# Designing a minibinder for SH2 domain-containing protein 2A

The target is SH2 domain-containing protein 2A from perching birds (Passeriformes), possibly a single domain of it.

Target sequence: MDDERPLFSTFKPLGFWPAPASPSLPEDEERVALRARTRLWFEQTQAQRLGPEGELPSWFHGFISRREAEELLQDQPLGCFLVRFSESTVGFVLSYRGRDRCRHFVLDQQPDGRYVILGERSAHAELAQLLQHHSTAPVSPYQEFLTMPLPCTRVVLSPELELDDPVYSSSTRRDLQAENVYEQLPGDCS

Starting binder: PRNMSSEEFIRYFYENHFKEYFEDEDEDENFEDFWDENADSPIGIAMTKLFSLYFRGEDREIEEFLRELERNRDRRELRELARAAREFLEEQ

The predicted pose of the binder on its target:
């Protein structure tokens, strides 16, 4: 047995499965635990390699929900995109504006550290290279391409406190818990 | 035959083994709605990972993964995926 361990927790027996269906604990606690693991994984293995000198790229949005990503992208040009954390496992999701709807693709990291869209063959040394590659190669059988990043003015690295504030995302339906490990301000995460 | 995109293969598997669990009577394009809803969910991740292993011929890893899915007591869809995948693999 000599499989290489990926940097995502999905390799070790479905690390994302464990949010138990048990109602004995609130689902919020299960979500908080996943976000804490994601934040630690990100800080330990990913943050210094997403952009030059550890600066986070503008297309990285962190902890925004799938619904929030769709709200941000729905009025953007075709192929406008962002990268966020998965709500289901430790890892990244690519979200972009498709022709009829937003599309979401889980990203994976091969044992050699290269990034792919999960299940695809095209592997790239850096996440930005994966994104640039798909400006000229289709992301899926939909004949759709990434065109431009959606800039993030403030990356969300912990749960947001502004669950009902429509002002900062114009759409308002954020996740319930806002637990910031460091730079988090109520009402201004956008 | 393994040069198709993983999404094309997942569509085939959904339509032949999972459609009944996710079909909405309002939808003619059931896979697209399924995938839009589930691509980044536990079931979508599991399907994609399983078929990545299948394309690589990693029989041992497939068996280990199926056992993990079967032991998941919290998400019935993962156990059903494992059952459907075992039936599919037996027919190959």
């Amino acid at each position: 047995m000599d499989d290489e361990r990926p940097l995502f927790s999905t390799f070790k027996p479905l690390g994302f499965w464990p949010a138990p269906a048990s109602p004995s604990l609130p689902e919020d606690e299960e979500r908080v635990a996943l976000r804490a693991r994601t934040r630690l994984w990100f800080e330990q293995t990913q943050a210094q390699r997403l952009g030059p000198e550890g600066e986070l790229p503008s297309w990285f949005h962190g902890f925004i929900s799938r619904r929030e990503a769709e709200e941000l992208l729905q009025d953007q040009p075709l192929g406008c995109f962002l990268v966020r954390f998965s709500e289901s496992t430790v890892g990244f999701v690519l979200s972009y504006r498709g022709r009829d709807r937003c599309r979401h693709f889980v990203l994976d990291q091969q044992p050699d550290g290269r990034y792919v869209i999960l299940g695809e063959r095209s592997a790239h040394a850096e996440l930005a290279q994966l994104l640039q590659h798909h400006s000229t190669a289709p992301v899926s059988p939909y004949q759709e391409f990434l065109t431009m990043p959606l800039p993030c003015t403030r990356v969300v690295l912990s749960p947001e406190l502004e669950l009902d504030d429509p002002v900062y995302s114009s759409s308002t339906r954020r996740d319930l818990q806002a637990e910031n490990v460091y730079e988090q301000l109520p009402g201004d995460c956008s | 035959p393994r040069n198709m995109s993983s999404e094309e293969f997942i569509r085939y598997f959904y339509e032949n083994h999972f459609k009944e669990y996710f079909e909405d009577e309002d939808e003619d394009e059931n896979f697209e709605d399924f995938w839009d809803e589930n691509a980044d969910s536990p079931i979508g991740i599991a399907m994609t990972k399983l078929f990545s292993l299948y394309f690589r011929g990693e029989d041992r890893e497939i068996e280990e993964f199926l056992r993990e899915l079967e032991r998941n007591r919290d998400r019935r869809e993962l156990r059903e995926l494992a059952r459907a995948a075992r039936e599919f693999l037996e027919e190959q």

All structures here are predicted, and every verdict on binding is computed from their interfaces rather than measured.

## Variant 1: Glu77→Asp

Binder Glu77, in helix 5, has no lasting contact with the target. Shortening it leaves predicted affinity essentially unchanged, so the starting design remains the incumbent. Asp77 also finds no partner, although the pose shifts and binder Glu7 loses its hydrogen bond to target Tyr142.

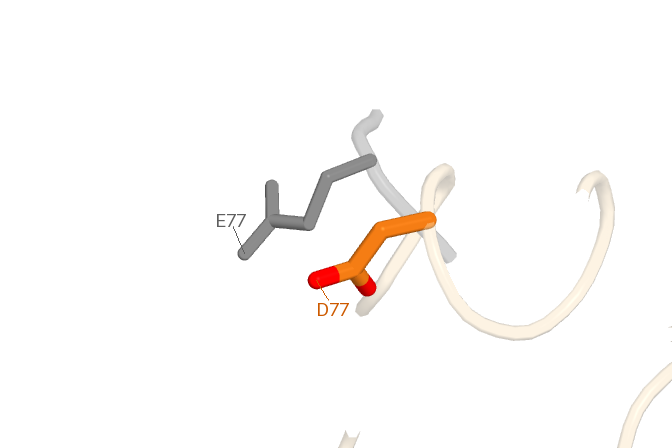
Glu77→Asp, with no target residue near enough to draw; close-ups show old side chains in gray, new ones in orange and target residues in blue. Only one of the repeated predictions is pictured each time, with dashes for its possible hydrogen bonds; only those that persist from model to model count as bonds in the text.

## Variant 2: Asp36→Glu + Glu37→Arg

In binder helix 2, Asp36 packs against target Arg101 and makes a backbone hydrogen bond to target Arg66, which Glu37 grazes. The pair is expected to reduce affinity and is dropped. Glu36 keeps the old contacts and adds a salt bridge to Arg101, while Arg37 brushes Arg66. Repulsion between those last two may outweigh the bridge, but the edits cannot be separated.

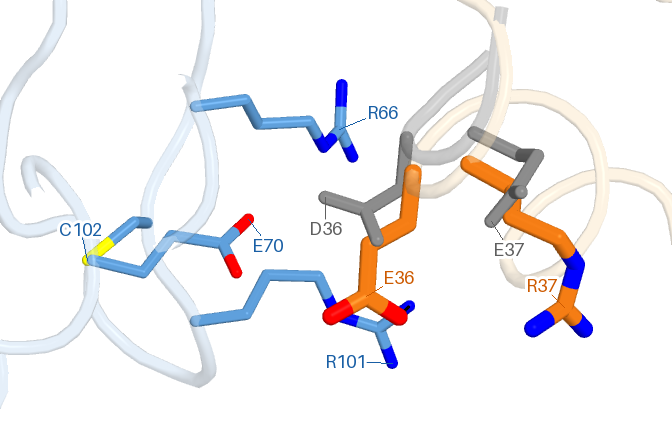
Asp36→Glu + Glu37→Arg beside target Arg66, Glu70, Arg101 and Cys102.

## Variant 3: Ile45→Arg

Ile45, in binder helix 3, rests against target Phe16, Thr89 and Val106. With arginine there, the binder is predicted to bind far more weakly, and isoleucine stays. No reliable pose emerges. A long, charged side chain probably fits this largely nonpolar patch poorly.

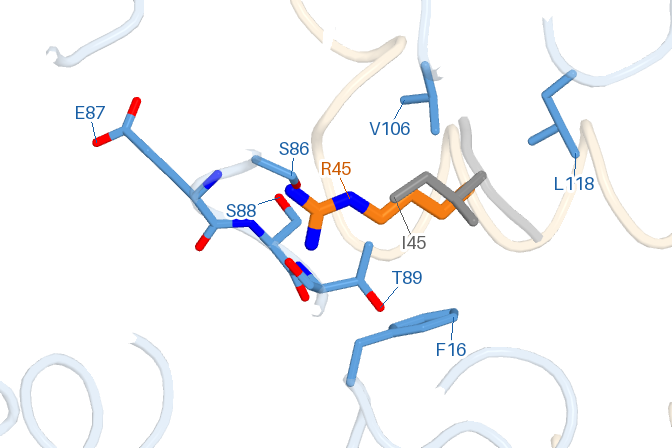
Ile45→Arg overlaid on the earlier pose, near target Phe16, Thr89, Val106 and Leu118.

## Variant 4: Arg60→Gln

Arg60, in binder helix 4, does not steadily touch the target. The edit is predicted to be harmless but no improvement, and is not adopted. Gln60 is likewise unengaged. In the shifted pose, binder Asp36 forms a salt bridge with target Arg103, and binder Pro42 and Ala46 meet target Trp17. Extra contacts need not bring a predicted gain.

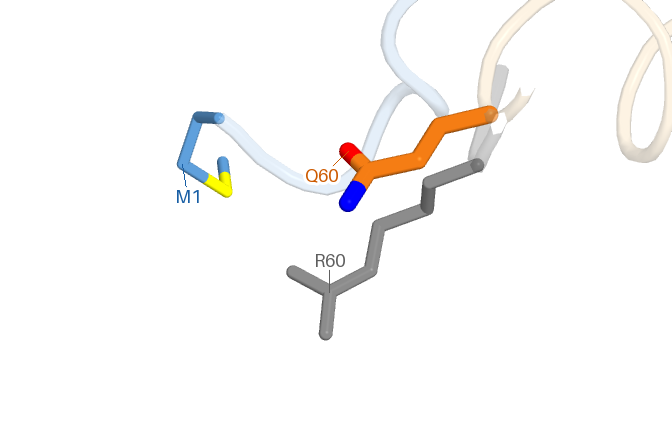
Arg60→Gln near target Met1.

## Variant 5: Glu61→Tyr

Neighboring binder Glu61 also lacks a regular partner on the target. Tyrosine here brings a large predicted loss, and the incumbent stands. The complex cannot be modelled with confidence, a result the old contacts do not explain.

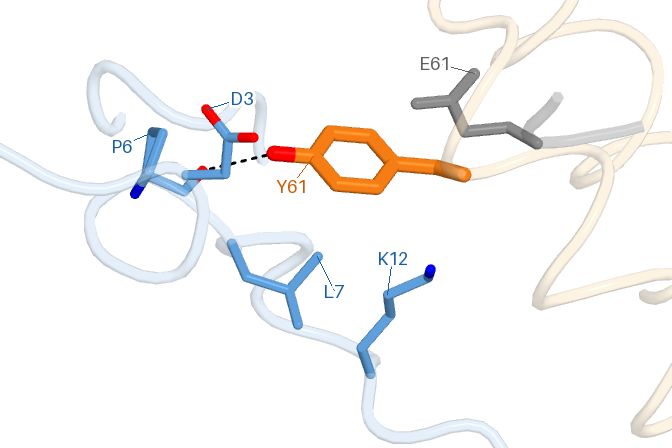
Glu61→Tyr with target Asp3, Pro6, Leu7 and Lys12.

## Variant 6: Glu8→Leu + Glu68→Asp

Glu8, in binder helix 1, makes no consistent target contact, whereas Glu68, in helix 4, hydrogen-bonds to target Trp17. The calculation disfavors the pair, which is discarded. The pose moves, and neither new residue engages the target. Aspartate may be too short to reach Trp17, though Leu8 could also contribute.

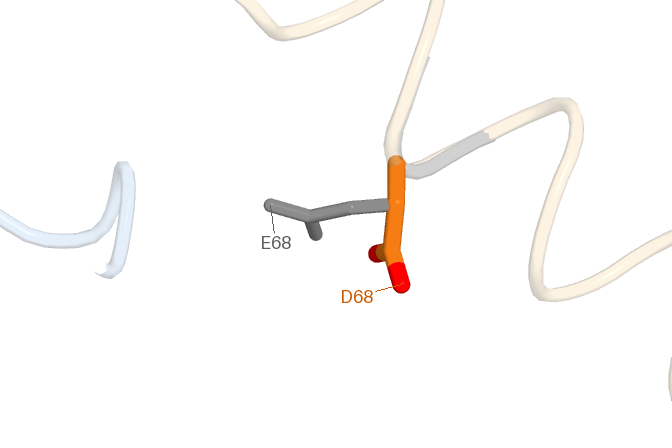
Glu68→Asp with the old binder overlaid on the new pose and no target residue in drawing range.

## Variant 7: Phe31→Leu + Ser41→His

Binder Phe31, in helix 2, has no steady target partner, and Ser41, in the following loop, only skims target Ser88. Together the edits are predicted to be very harmful, and neither is kept. The docking becomes uncertain. Leucine might loosen the binder's own packing, or histidine might crowd the loop.

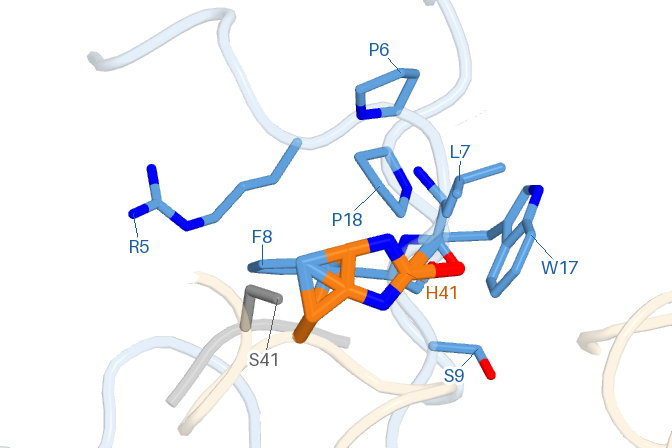
Ser41→His near target Arg5, Phe8, Trp17 and Pro18.

## Variant 8: Trp35→Phe

Trp35, in binder helix 2, makes only glancing contact with target Tyr142. The edit is expected to enhance affinity, and this variant becomes the incumbent.

Phe35 now packs against Tyr142. As the pose adjusts, binder Asp36 gains a salt bridge to target Arg103 and a hydrogen bond to Tyr142, while binder Glu7 loses its bond to that tyrosine. Binder Pro42 also meets target Trp17. The smaller ring plausibly lets helix 2 sit more snugly.

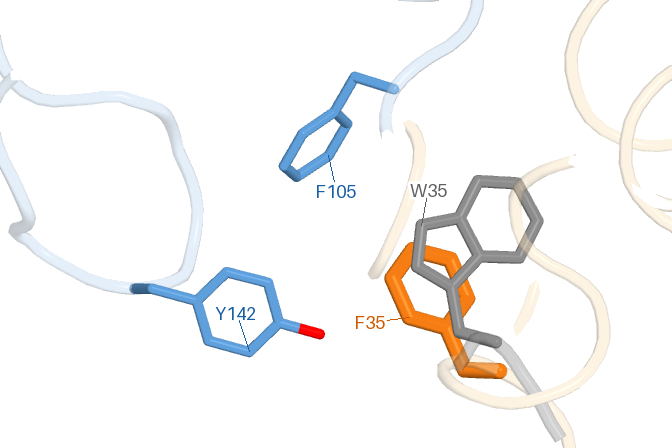
Trp35→Phe beside target Phe105 and Tyr142.

## Variant 9: Ser41→Pro + Leu78→Thr

Binder Ser41 lightly touches target Ser88, and Leu78, in helix 5, leans on target Trp17. This variant is strongly disfavored by the calculation and is set aside. It has no dependable pose. Proline could distort the loop, and threonine offers less nonpolar surface, so either might be responsible.

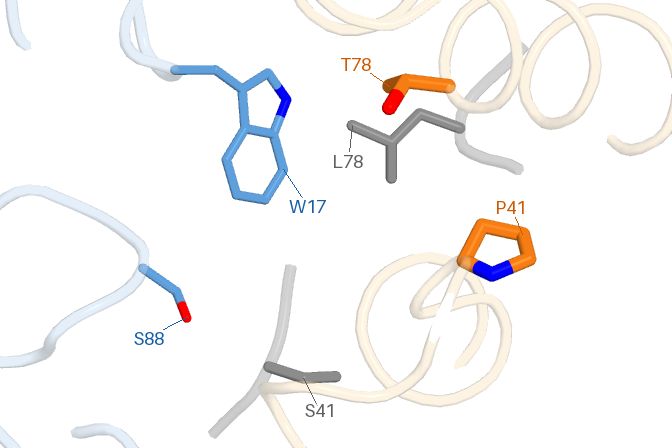
Ser41→Pro + Leu78→Thr overlaid on the earlier pose, with target Trp17 and Ser88.

## Variant 10: Thr48→Asn + Lys49→Phe

In binder helix 3, Thr48 packs against target Leu118, and Lys49 lies along target Phe11 and Phe16. The result is a predicted loss, so the incumbent holds. Asn48 still meets Leu118, but Phe49 retains only Phe11. A rigid ring may follow this surface less well than flexible lysine, or the amide may suit Leu118 poorly.

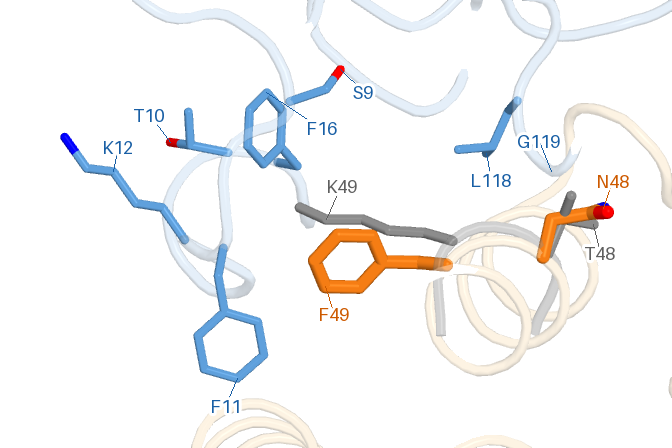
Thr48→Asn + Lys49→Phe near target Phe11, Phe16, Leu118 and Gly119.

## Variant 11: Glu37→Ile

Binder Glu37 sits at the fringe of target Arg66. Isoleucine is expected to reduce affinity sharply and is not retained. No convincing complex is found. Since the arginine in variant 2 also removed this acid, its negative charge may matter more than its light contact suggests.

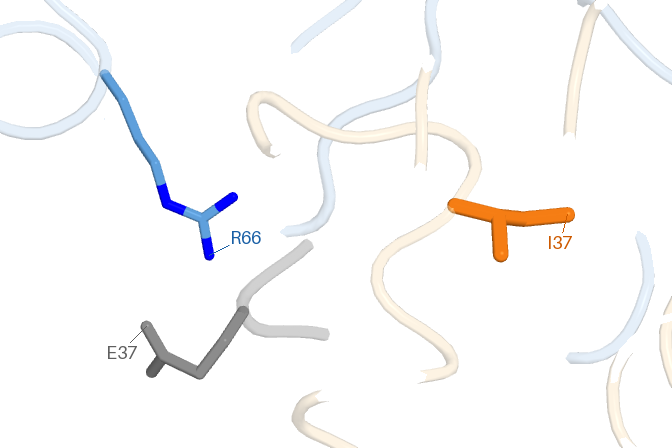
Glu37→Ile overlaid on the earlier pose, beside target Arg66.

## Variant 12: Asp40→Asn

Asp40, in the binder loop after helix 2, forms salt bridges with target Arg66 and Arg84 and a backbone hydrogen bond to target Ser88. The amide version is predicted to bind much more weakly, so aspartate stays. The binder loses its well-defined placement. Asparagine is nearly the same size but neutral, which points to charge as the requirement.

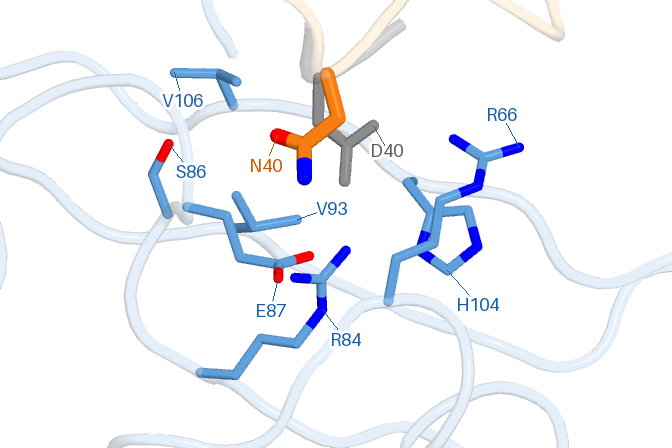
Asp40→Asn overlaid on the earlier pose, among target Arg66, Arg84, Val93 and His104.

## Variant 13: Ile45→Leu

In the incumbent, binder Ile45 contacts target Trp17, Thr89 and Val106. Its isomer produces a steep predicted loss and is rejected. The model settles on no trustworthy arrangement. Taken with the arginine result, this suggests that the site needs isoleucine's branching as well as its nonpolar character.

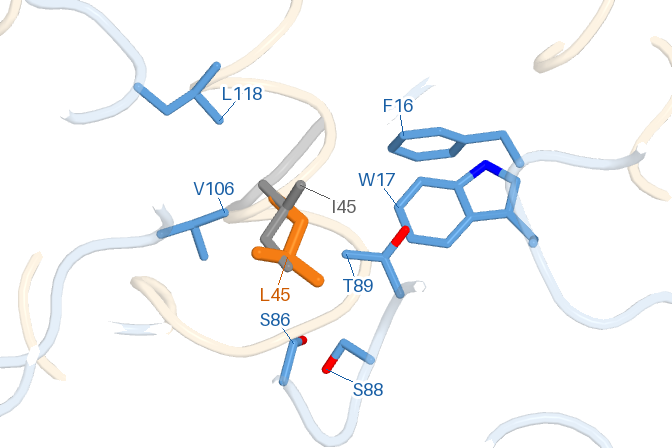
Ile45→Leu overlaid on the earlier pose, near target Trp17, Thr89 and Val106.

## Variant 14: Asp36→Arg + Thr48→Gly

Binder Asp36 now forms salt bridges with target Arg101 and Arg103 and hydrogen-bonds to target Tyr142 and, through the backbone, Arg66. Binder Thr48 rests on target Leu118. The calculation heavily disfavors the pair, leaving the incumbent in place. The pose is unresolved. Arg36 would face like charges, while glycine removes a packing side chain and may weaken helix 3.

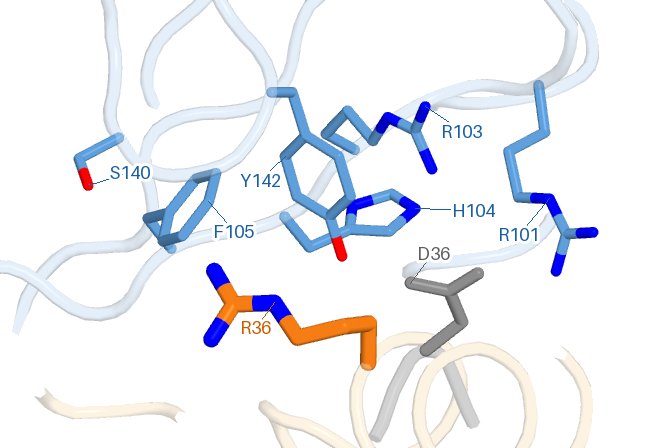
Asp36→Arg overlaid on the earlier pose, near target Arg101, Arg103 and Tyr142.

## Variant 15: Asp33→Trp + Lys49→Asp

Asp33, in binder helix 2, grazes target Arg101, and binder Lys49 lies against target Phe11 and Phe16. These edits are predicted to be severely harmful and go no further. No credible pose remains. Possible causes are the loss of an acid near Arg101 and the arrival of a short, charged group beside aromatic rings.

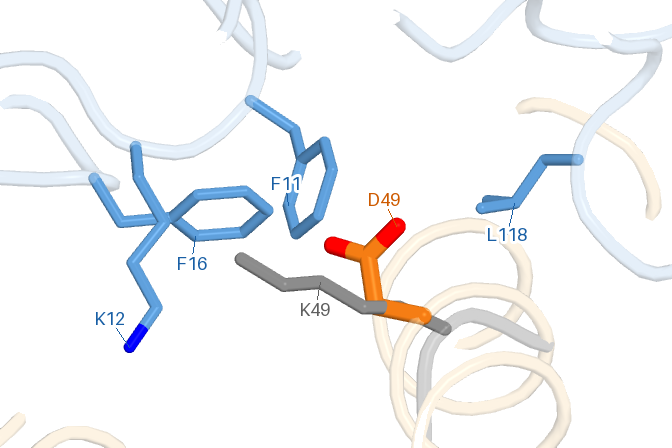
Lys49→Asp overlaid on the earlier pose, near target Phe11, Lys12 and Phe16.

## Variant 16: Ser6→Lys + Glu77→Asp

Ser6, in binder helix 1, touches target Gly119, while binder Glu77 has no steady partner. The variant is predicted to bind more tightly and takes over as the incumbent.

In a shifted pose, Lys6 hydrogen-bonds to the backbone of target Leu118 and forms a salt bridge with target Glu120. Asp77 packs against target Phe16 and Trp17. Lysine's reach and charge offer a plausible explanation, especially as Asp77 alone was neutral. That test used an earlier background, however, so the credit cannot be firmly divided.

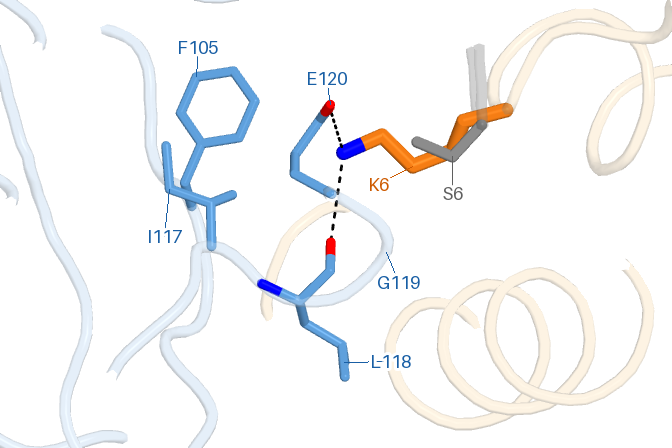
Ser6→Lys beside target Leu118, Gly119 and Glu120.

## Variant 17: Thr48→Ser

Binder Thr48 still lies against target Leu118. Removing its methyl group gives a predicted gain, making this the new incumbent. Ser48 keeps the Leu118 contact as the pose shifts, perhaps because a slimmer side chain lets helix 3 settle better. Asparagine and glycine appeared only in pairs, so their own effects remain unknown.

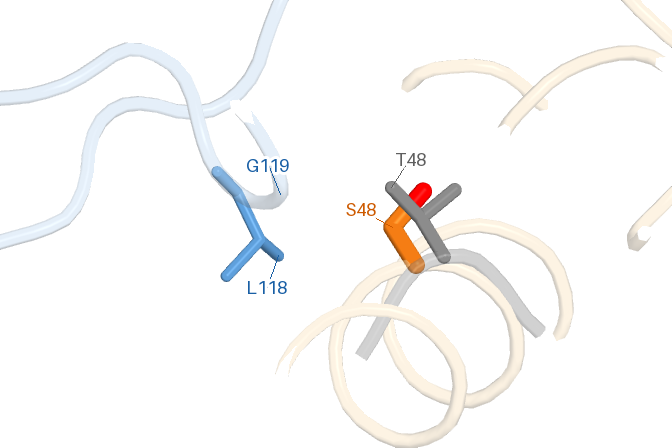
Thr48→Ser beside target Leu118 and Gly119.

## The resulting design

The best design carries Ser6→Lys + Trp35→Phe + Thr48→Ser + Glu77→Asp. It is predicted to bind far more tightly than the start, with a confidently modelled interface.

Final binder: PRNMSKEEFIRYFYENHFKEYFEDEDEDENFEDFFDENADSPIGIAMSKLFSLYFRGEDREIEEFLRELERNRDRRDLRELARAAREFLEEQ

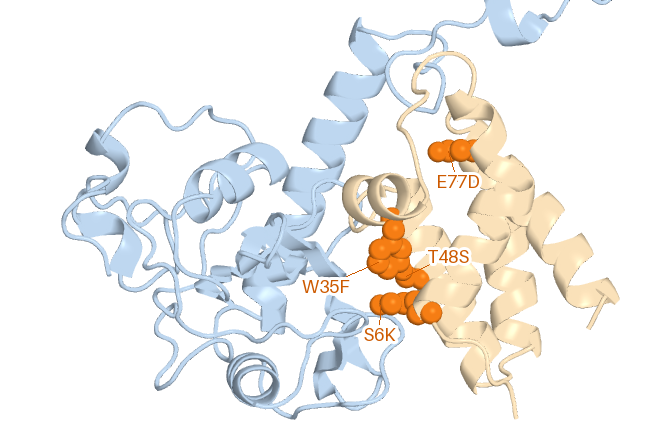
The final complex, with the target pale blue, the binder pale orange and the changed side chains as orange spheres.

## What this target wants

The predictions favor acidic binder residues facing the target's arginines. Binder Asp40 pairs with target Arg66 and Arg84, binder Asp33 and Asp36 pair with target Arg101, and binder Glu37 appears worth keeping despite its light contact.

They also favor particular shapes: binder Ile45 against target Ser88, Thr89 and Val106, binder Phe35 against target Pro141 and Tyr142, and a small serine at binder position 48 against target Leu118. Binder Lys6, reaching target Glu120, is supported as part of a pair.

The calculations argue against removing the charge of binder Asp40 or Glu37, replacing Ile45 even with leucine, and putting tyrosine at position 61. Evidence for preserving binder Ser41 and Lys49 is weaker, since they changed only alongside other residues. Like charges remain close at binder Glu32 and target Asp100, and at binder Asp74 and target Glu30; whether relieving them would help is untested.